# Mutating a minibinder against 5-carboxymethyl-2-hydroxymuconate Delta-isomerase

The target was 5-carboxymethyl-2-hydroxymuconate Delta-isomerase from Pseudomonadota.

Target sequence: MPHIIIEHSKNILEKKSLEIGREIQKIMARISEGNFDPDQCKIRCIAYQNYLVGLEKNNENFIHISIKILSGRDIAIRKKLAIATFEYVKNFYKSLKLSQKRCDISVDVIEVDREVYQKITFNS

Starting binder: NSNKGFSLLTGKGASPALQTMVIDLLVLIHDQVKDEKLKDRLADLAQFDKDAAIELYKIFKAKQ

Predicted starting complex, target first:
Amino acid sequence: MPHIIIEHSKNILEKKSLEIGREIQKIMARISEGNFDPDQCKIRCIAYQNYLVGLEKNNENFIHISIKILSGRDIAIRKKLAIATFEYVKNFYKSLKLSQKRCDISVDVIEVDREVYQKITFNS
Amino acid sequence: NSNKGFSLLTGKGASPALQTMVIDLLVLIHDQVKDEKLKDRLADLAQFDKDAAIELYKIFKAKQ
């Protein structure tokens, strides 16, 4: 089921956003002890052309990561996922040495209602 | 020291047990646990992976 959605301001991650997504997938597998099947994960990256950060008009930067999982996981598992993802992305961003502009980084772990979620796979 | 990111979370060169220990410690640090047991746990990690313990200590200090 999991969906990993990486949203960010233009010009900061470029081709590296999918790399971040793949590493988050590995973190999920580690935390879940196999209960998050990597083969069921969908990763997508969106670079926003039009955006605002805070009250400034000077095209400050952001990275926001949404991790959608089916409901019913313990809060302890969801917390581990959020914190490990956040620390990874923070460290990844620091390694890019883009310190000239503000960048706000945030991570959400979002529960999707298991009772109404539908999925099918064709041609597996 | 490079563009690797936080490699202990991604599984490269680290055992599953070490990765779990690092993740559990990160949760404790974010919960702002203030007891001496956090320092003892960081010292234990340092015996397995000194660089990991140094990185987690930096995160701990930044939250003080």

All structures and binding effects described here were computed, not measured.

## Trial 1: I23V and D31Q

These helix 1 mutations were predicted to diminish binding. Binder I23 had rested against target I31 and K80, while D31 formed a salt bridge with target K79. The variant could not be placed reliably, so the smaller hydrophobe, the missing charge or both might have been responsible. The starting design remained the current lead.

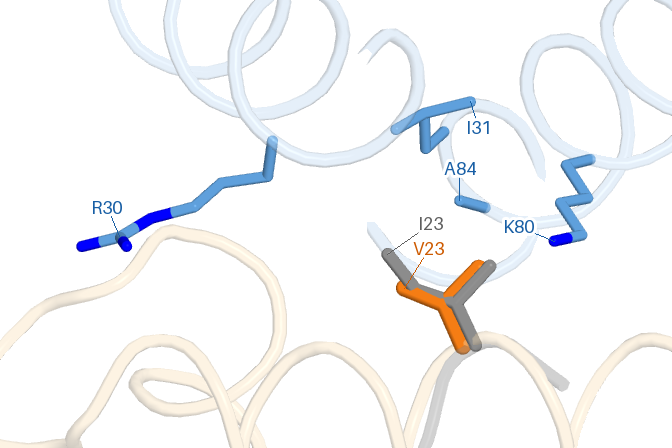
I23V near target R30, I31, K80 and A84, with the old side chain gray, the new one orange and target residues blue. Only one of the repeated predictions is pictured each time, with dashes for its possible hydrogen bonds; only those that persist from model to model count as bonds in the text.

## Trial 2: R41K

R41K left predicted affinity about the same and was not kept. Neither positively charged side chain made lasting contact with the target from this helix 2 position.

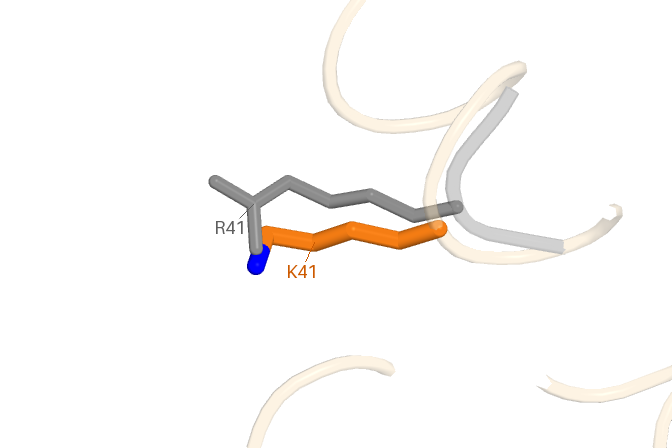
R41K, with no target residue close enough to draw.

## Trial 3: T10R and H30W

With T10R and H30W, the modelled interface deteriorated, and both were dropped. Loop residue T10 had touched target E23 and Y88. In helix 1, H30 had lain against target I83 and F86 and hydrogen-bonded to E87. Either larger replacement may have crowded its site, but no dependable pose emerged.

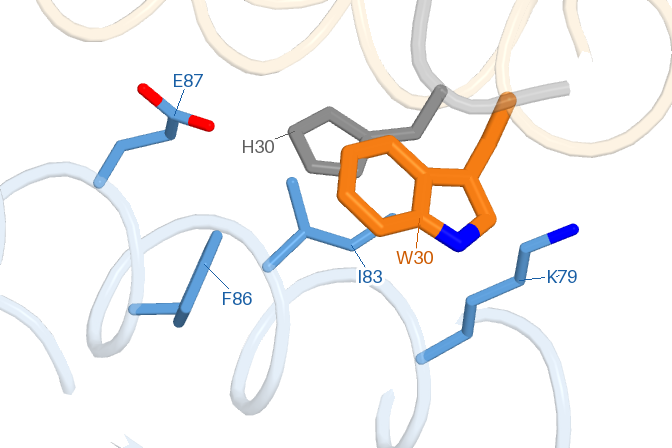
H30W near target K79, I83, F86 and E87.

## Trial 4: N3H

N3H made no appreciable difference to predicted binding and was set aside. This loop asparagine had only grazed target S95; the histidine ring made fuller contact, to no evident benefit.

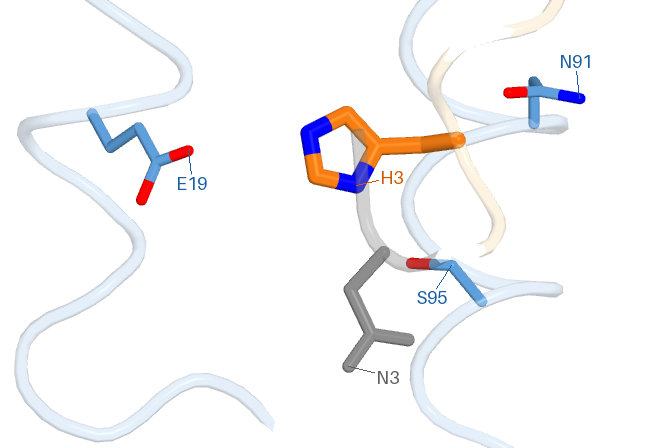
N3H near target E19, N91 and S95, with the old binder overlaid on the new pose.

## Trial 5: L8F and T20D

L8F and T20D brought a predicted gain, and the variant became the current lead. Loop position 8 had no persistent target contact before or after. In helix 1, T20 had brushed target R30, whereas D20 hydrogen-bonded to target S32. Binder T10 also gained a hydrogen bond to target E23 and contact with I27. A carboxylate plausibly suited this polar site beside an arginine, though neither mutation was tested alone.

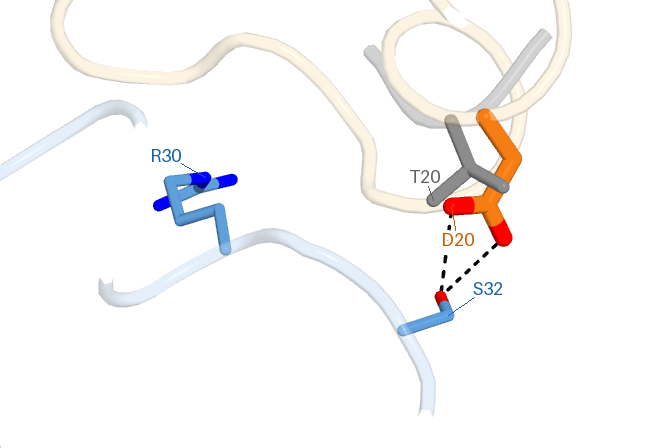
T20D near target R30 and S32.

## Trial 6: I23V and D31P

Predicted affinity fell sharply with I23V and D31P, which were discarded. Binder I23 had contacted target K80, and D31 had paired with target K79; the variant's placement was uncertain. Proline removes the charge and disrupts helices, which may explain a steeper loss than in trial 1, although the parent design also differed.

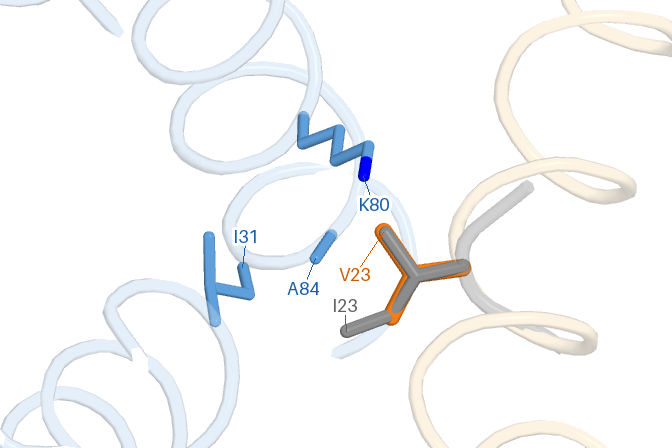
I23V near target I31, K80 and A84.

## Trial 7: I23K and D31E

I23K with D31E produced a large predicted loss and was rejected. No reliable pose was found. Lysine may have been repelled by target K80, where isoleucine had packed, while glutamate kept the charge needed for target K79 but altered its reach.

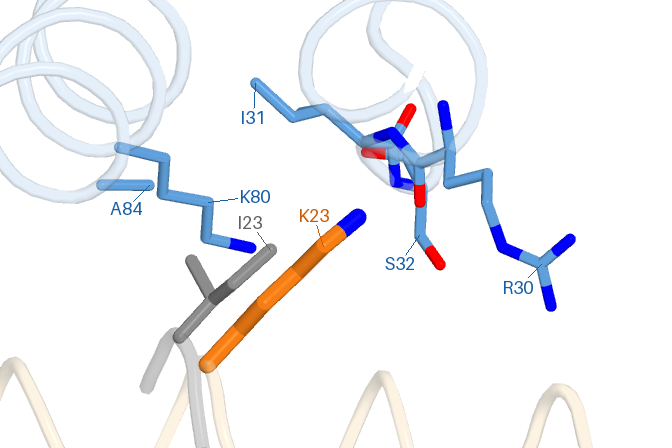
I23K overlaid on the earlier pose, near target R30, I31, S32, K80 and A84.

## Trial 8: R41K

Tried on the current lead, R41K was again neutral for predicted binding and was not adopted. Neither side chain engaged the target consistently.

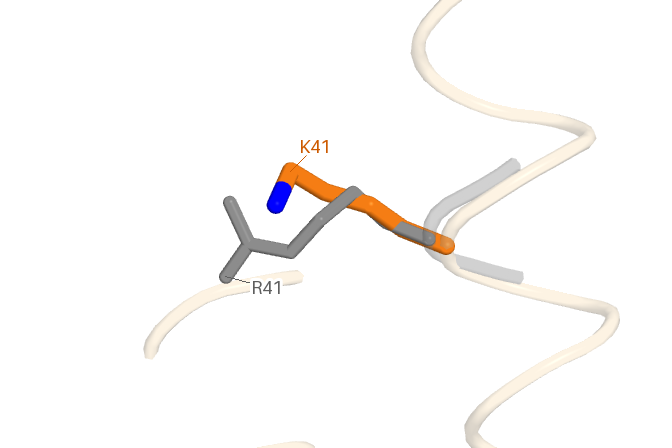
R41K, with no target residue within drawing range.

## Trial 9: H30I and E55K

This pair was expected to reduce affinity greatly and was dropped. Isoleucine lacks both the ring that binder H30 had set against target I83 and F86 and its ability to hydrogen-bond to E87. E55, in helix 3, had only skimmed target N91. That made H30I the likelier cause, but without a trustworthy pose or separate trials, the charge reversal could not be excluded.

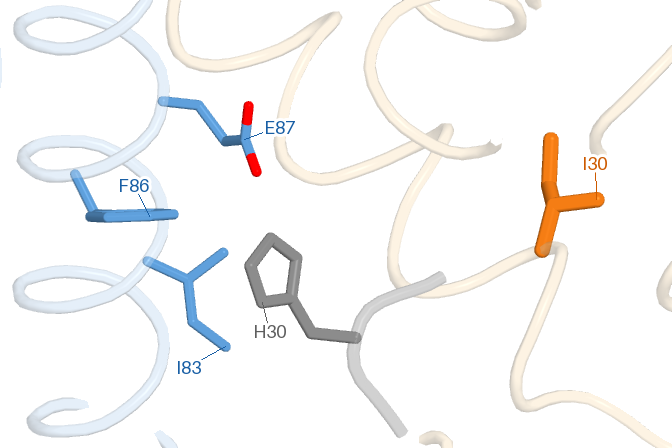
H30I overlaid on the earlier pose, near target I83, F86 and E87.

## Trial 10: Q19E

Q19E was predicted to boost binding and entered the current lead. In helix 1, glutamine's hydrogen bond and packing with target R30 gave way to a salt bridge. The binder also shifted, so that its D40 paired with target K90 and K94, and its D44 with K94. Meanwhile, binder F6 lost target E87, and T10 lost target E23. The benefit may therefore have come partly from the repositioning.

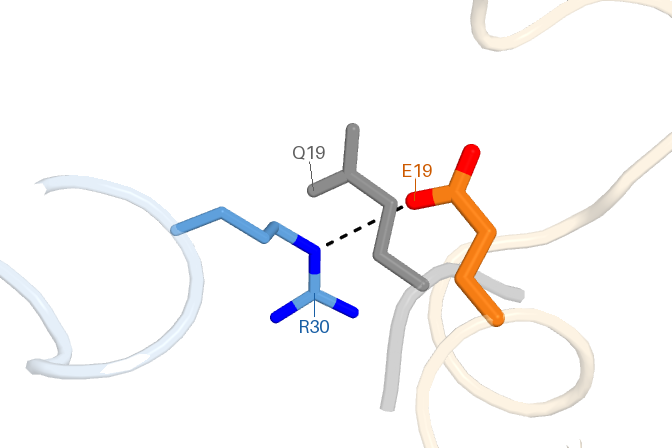
Q19E beside target R30.

## Trial 11: D40E and F48L

Predicted affinity held roughly steady with these helix 2 mutations, and neither was kept. Binder E40 retained the bridge to target K94 but not K90, and L48 lost phenylalanine's contact with target N91. In the shifted pose, binder D44 picked up target K90, perhaps compensating, though it also approached the negative E87.

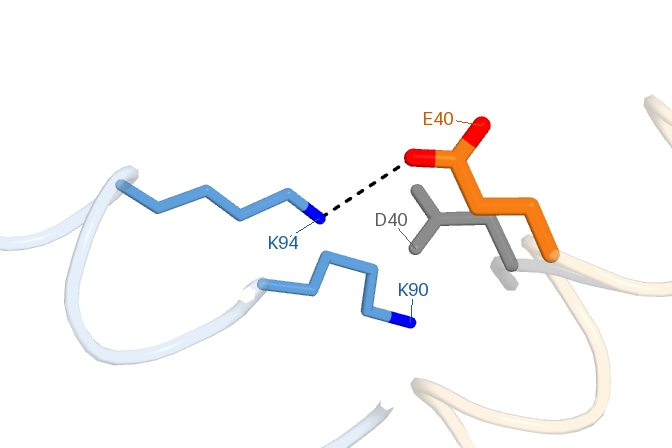
D40E near target K90 and K94.

## Trial 12: E19D

E19D caused a predicted loss, so glutamate stayed. The salt bridge to target R30 dwindled to a marginal touch. Aspartate has the same charge but is one carbon shorter, suggesting that reach mattered.

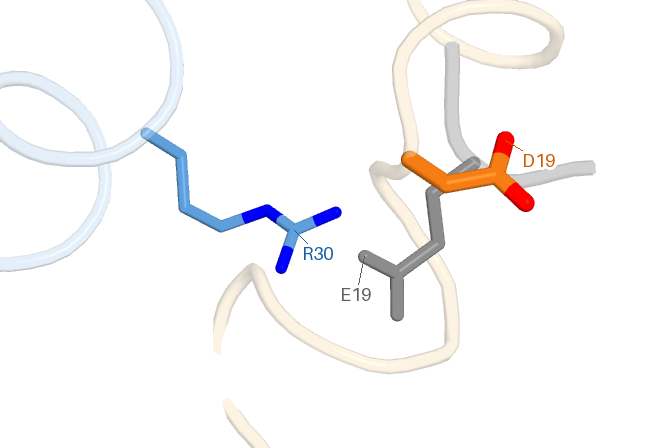
E19D beside target R30.

## Trial 13: H30Y and F48N

The modelled interface was no better or worse with H30Y and F48N, and the current lead stood. Tyrosine preserved histidine's contacts with target I83 and F86 and its hydrogen bond to E87, adding packing there, so another polar ring seemed tolerable. Binder N48 lost phenylalanine's contact with target N91, and D44 lost its bridge to target K94.

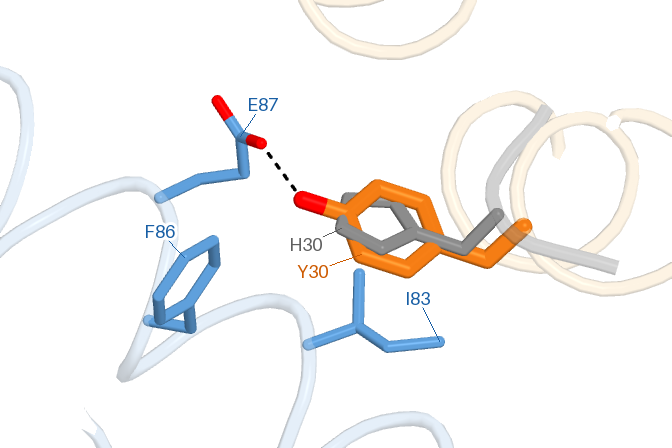
H30Y near target I83, F86 and E87.

## Trial 14: F8Y

F8Y was predicted to diminish binding severely and was rejected. Phenylalanine had lightly touched target A84, whereas tyrosine lay against target N91 in a shifted pose. Binder D40 and D44 lost their bridges to the target lysines. The added hydroxyl may have favored an arrangement that sacrificed those helix 2 interactions.

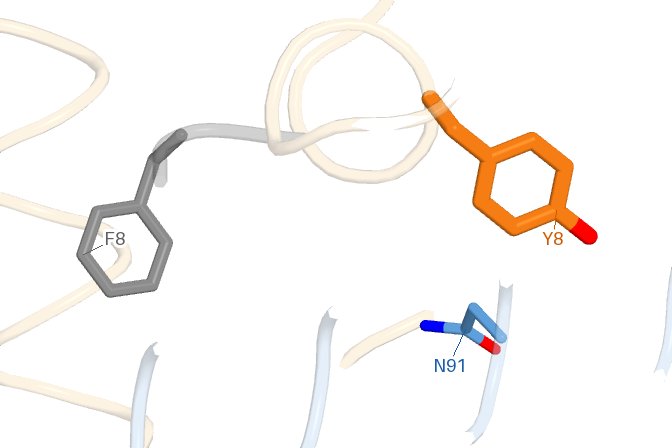
F8Y near target N91, with the old binder overlaid on the new pose.

## Trial 15: F48N and K63A

Predicted affinity rose with F48N and K63A, and both joined the current lead. Binder N48 replaced packing against target N91 with a hydrogen bond, while position 63 in helix 3 had no stable contact either way. Binder I23 gained target A84, A43 gained target E87, and Q47 traded its hydrogen bonds to target E87 and N91 for one to the E87 backbone. Since N48 made no such bond in trial 13, its role seemed to depend on context, and neither mutation could be credited alone.

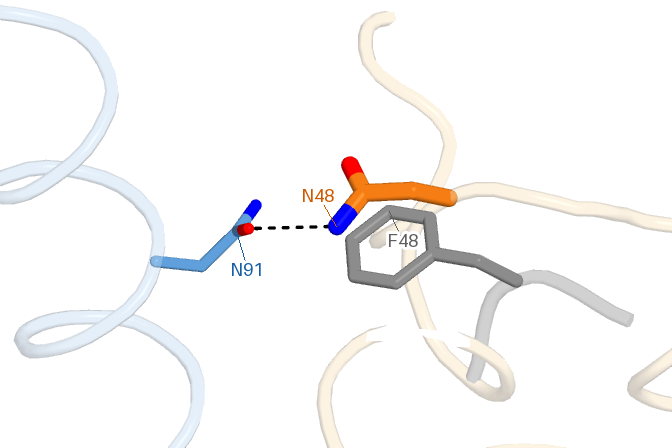
F48N beside target N91.

## Trial 16: F6D and H30R

F6D and H30R were expected to reduce affinity and were not retained. In the loop, D6 lost phenylalanine's faint contacts with target E23 and Y88. The binder's new arginine still touched target I83 but lost F86 and E87 and approached the positive K79. Repulsion and the missing hydrogen bond may both have contributed.

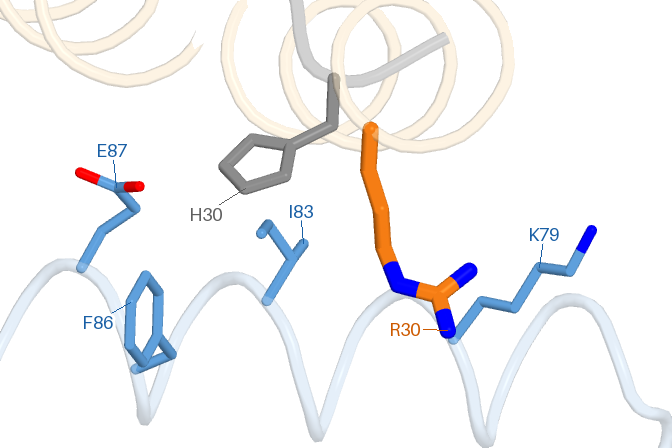
H30R near target K79, I83, F86 and E87.

## Trial 17: E19Q

The modelled interface improved with E19Q, and this reversal of trial 10 was kept. By now binder E19 scarcely reached target R30, whereas glutamine packed against it. The backbones of binder G5 and F6 gained hydrogen bonds to target S95 and N91, respectively, although binder K4 neared the like-charged target K16. With the salt bridge at position 19 already gone, removing its charge probably cost little.

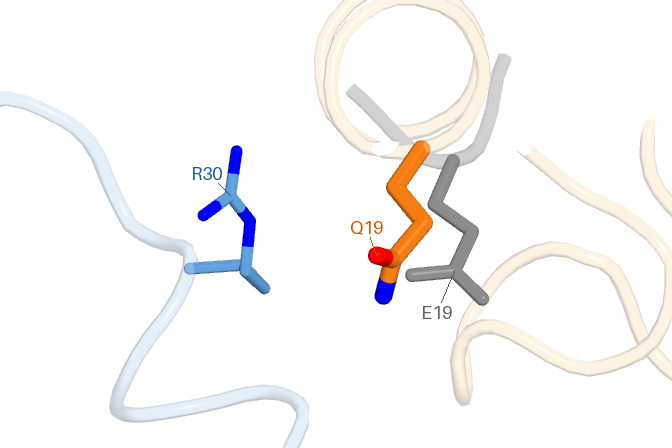
E19Q beside target R30.

## The final design and what the target wants

The best design came from trial 17 and carried L8F, T20D, F48N and K63A. Its predicted binding was far better than the starting binder's, and its interface was modelled with confidence.

Final binder: NSNKGFSFLTGKGASPALQDMVIDLLVLIHDQVKDEKLKDRLADLAQNDKDAAIELYKIFKAAQ

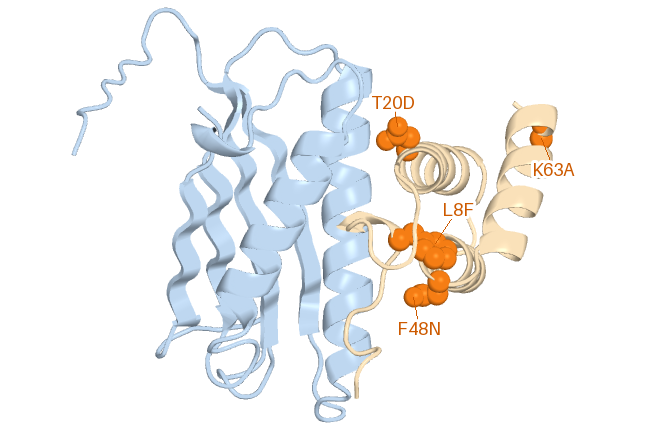
The final complex, with the target pale blue, the binder pale orange and side chains that differ from the start as orange spheres.

The predictions favored a hydrophobic face on helix 1, with I23 against target I31, K80 and A84, L26 against target E87, and V27 against target K80 and I83. Binder position 30 suited histidine, and apparently tyrosine: rings able to cover target I83 and F86 while hydrogen-bonding to E87. In the loop, L9 and T10 covered target I27 and Y88.

Around this core, the models favored acids facing the target's basic residues: binder D20 with R30, D24 with K80, D31 with K79, D40 with K90 and K94, and D44 with K94. Binder amides Q47 and N48 supplied hydrogen bonds to target E87 and N91. Position 19 appeared to need the length of glutamine or glutamate, with the preferred charge depending on the surrounding design.

The predictions argued against tyrosine at binder position 8, aspartate at 19, and changing I23 and D31 together. Variants with tryptophan, isoleucine or arginine at position 30 also lost predicted affinity, although each carried a second mutation.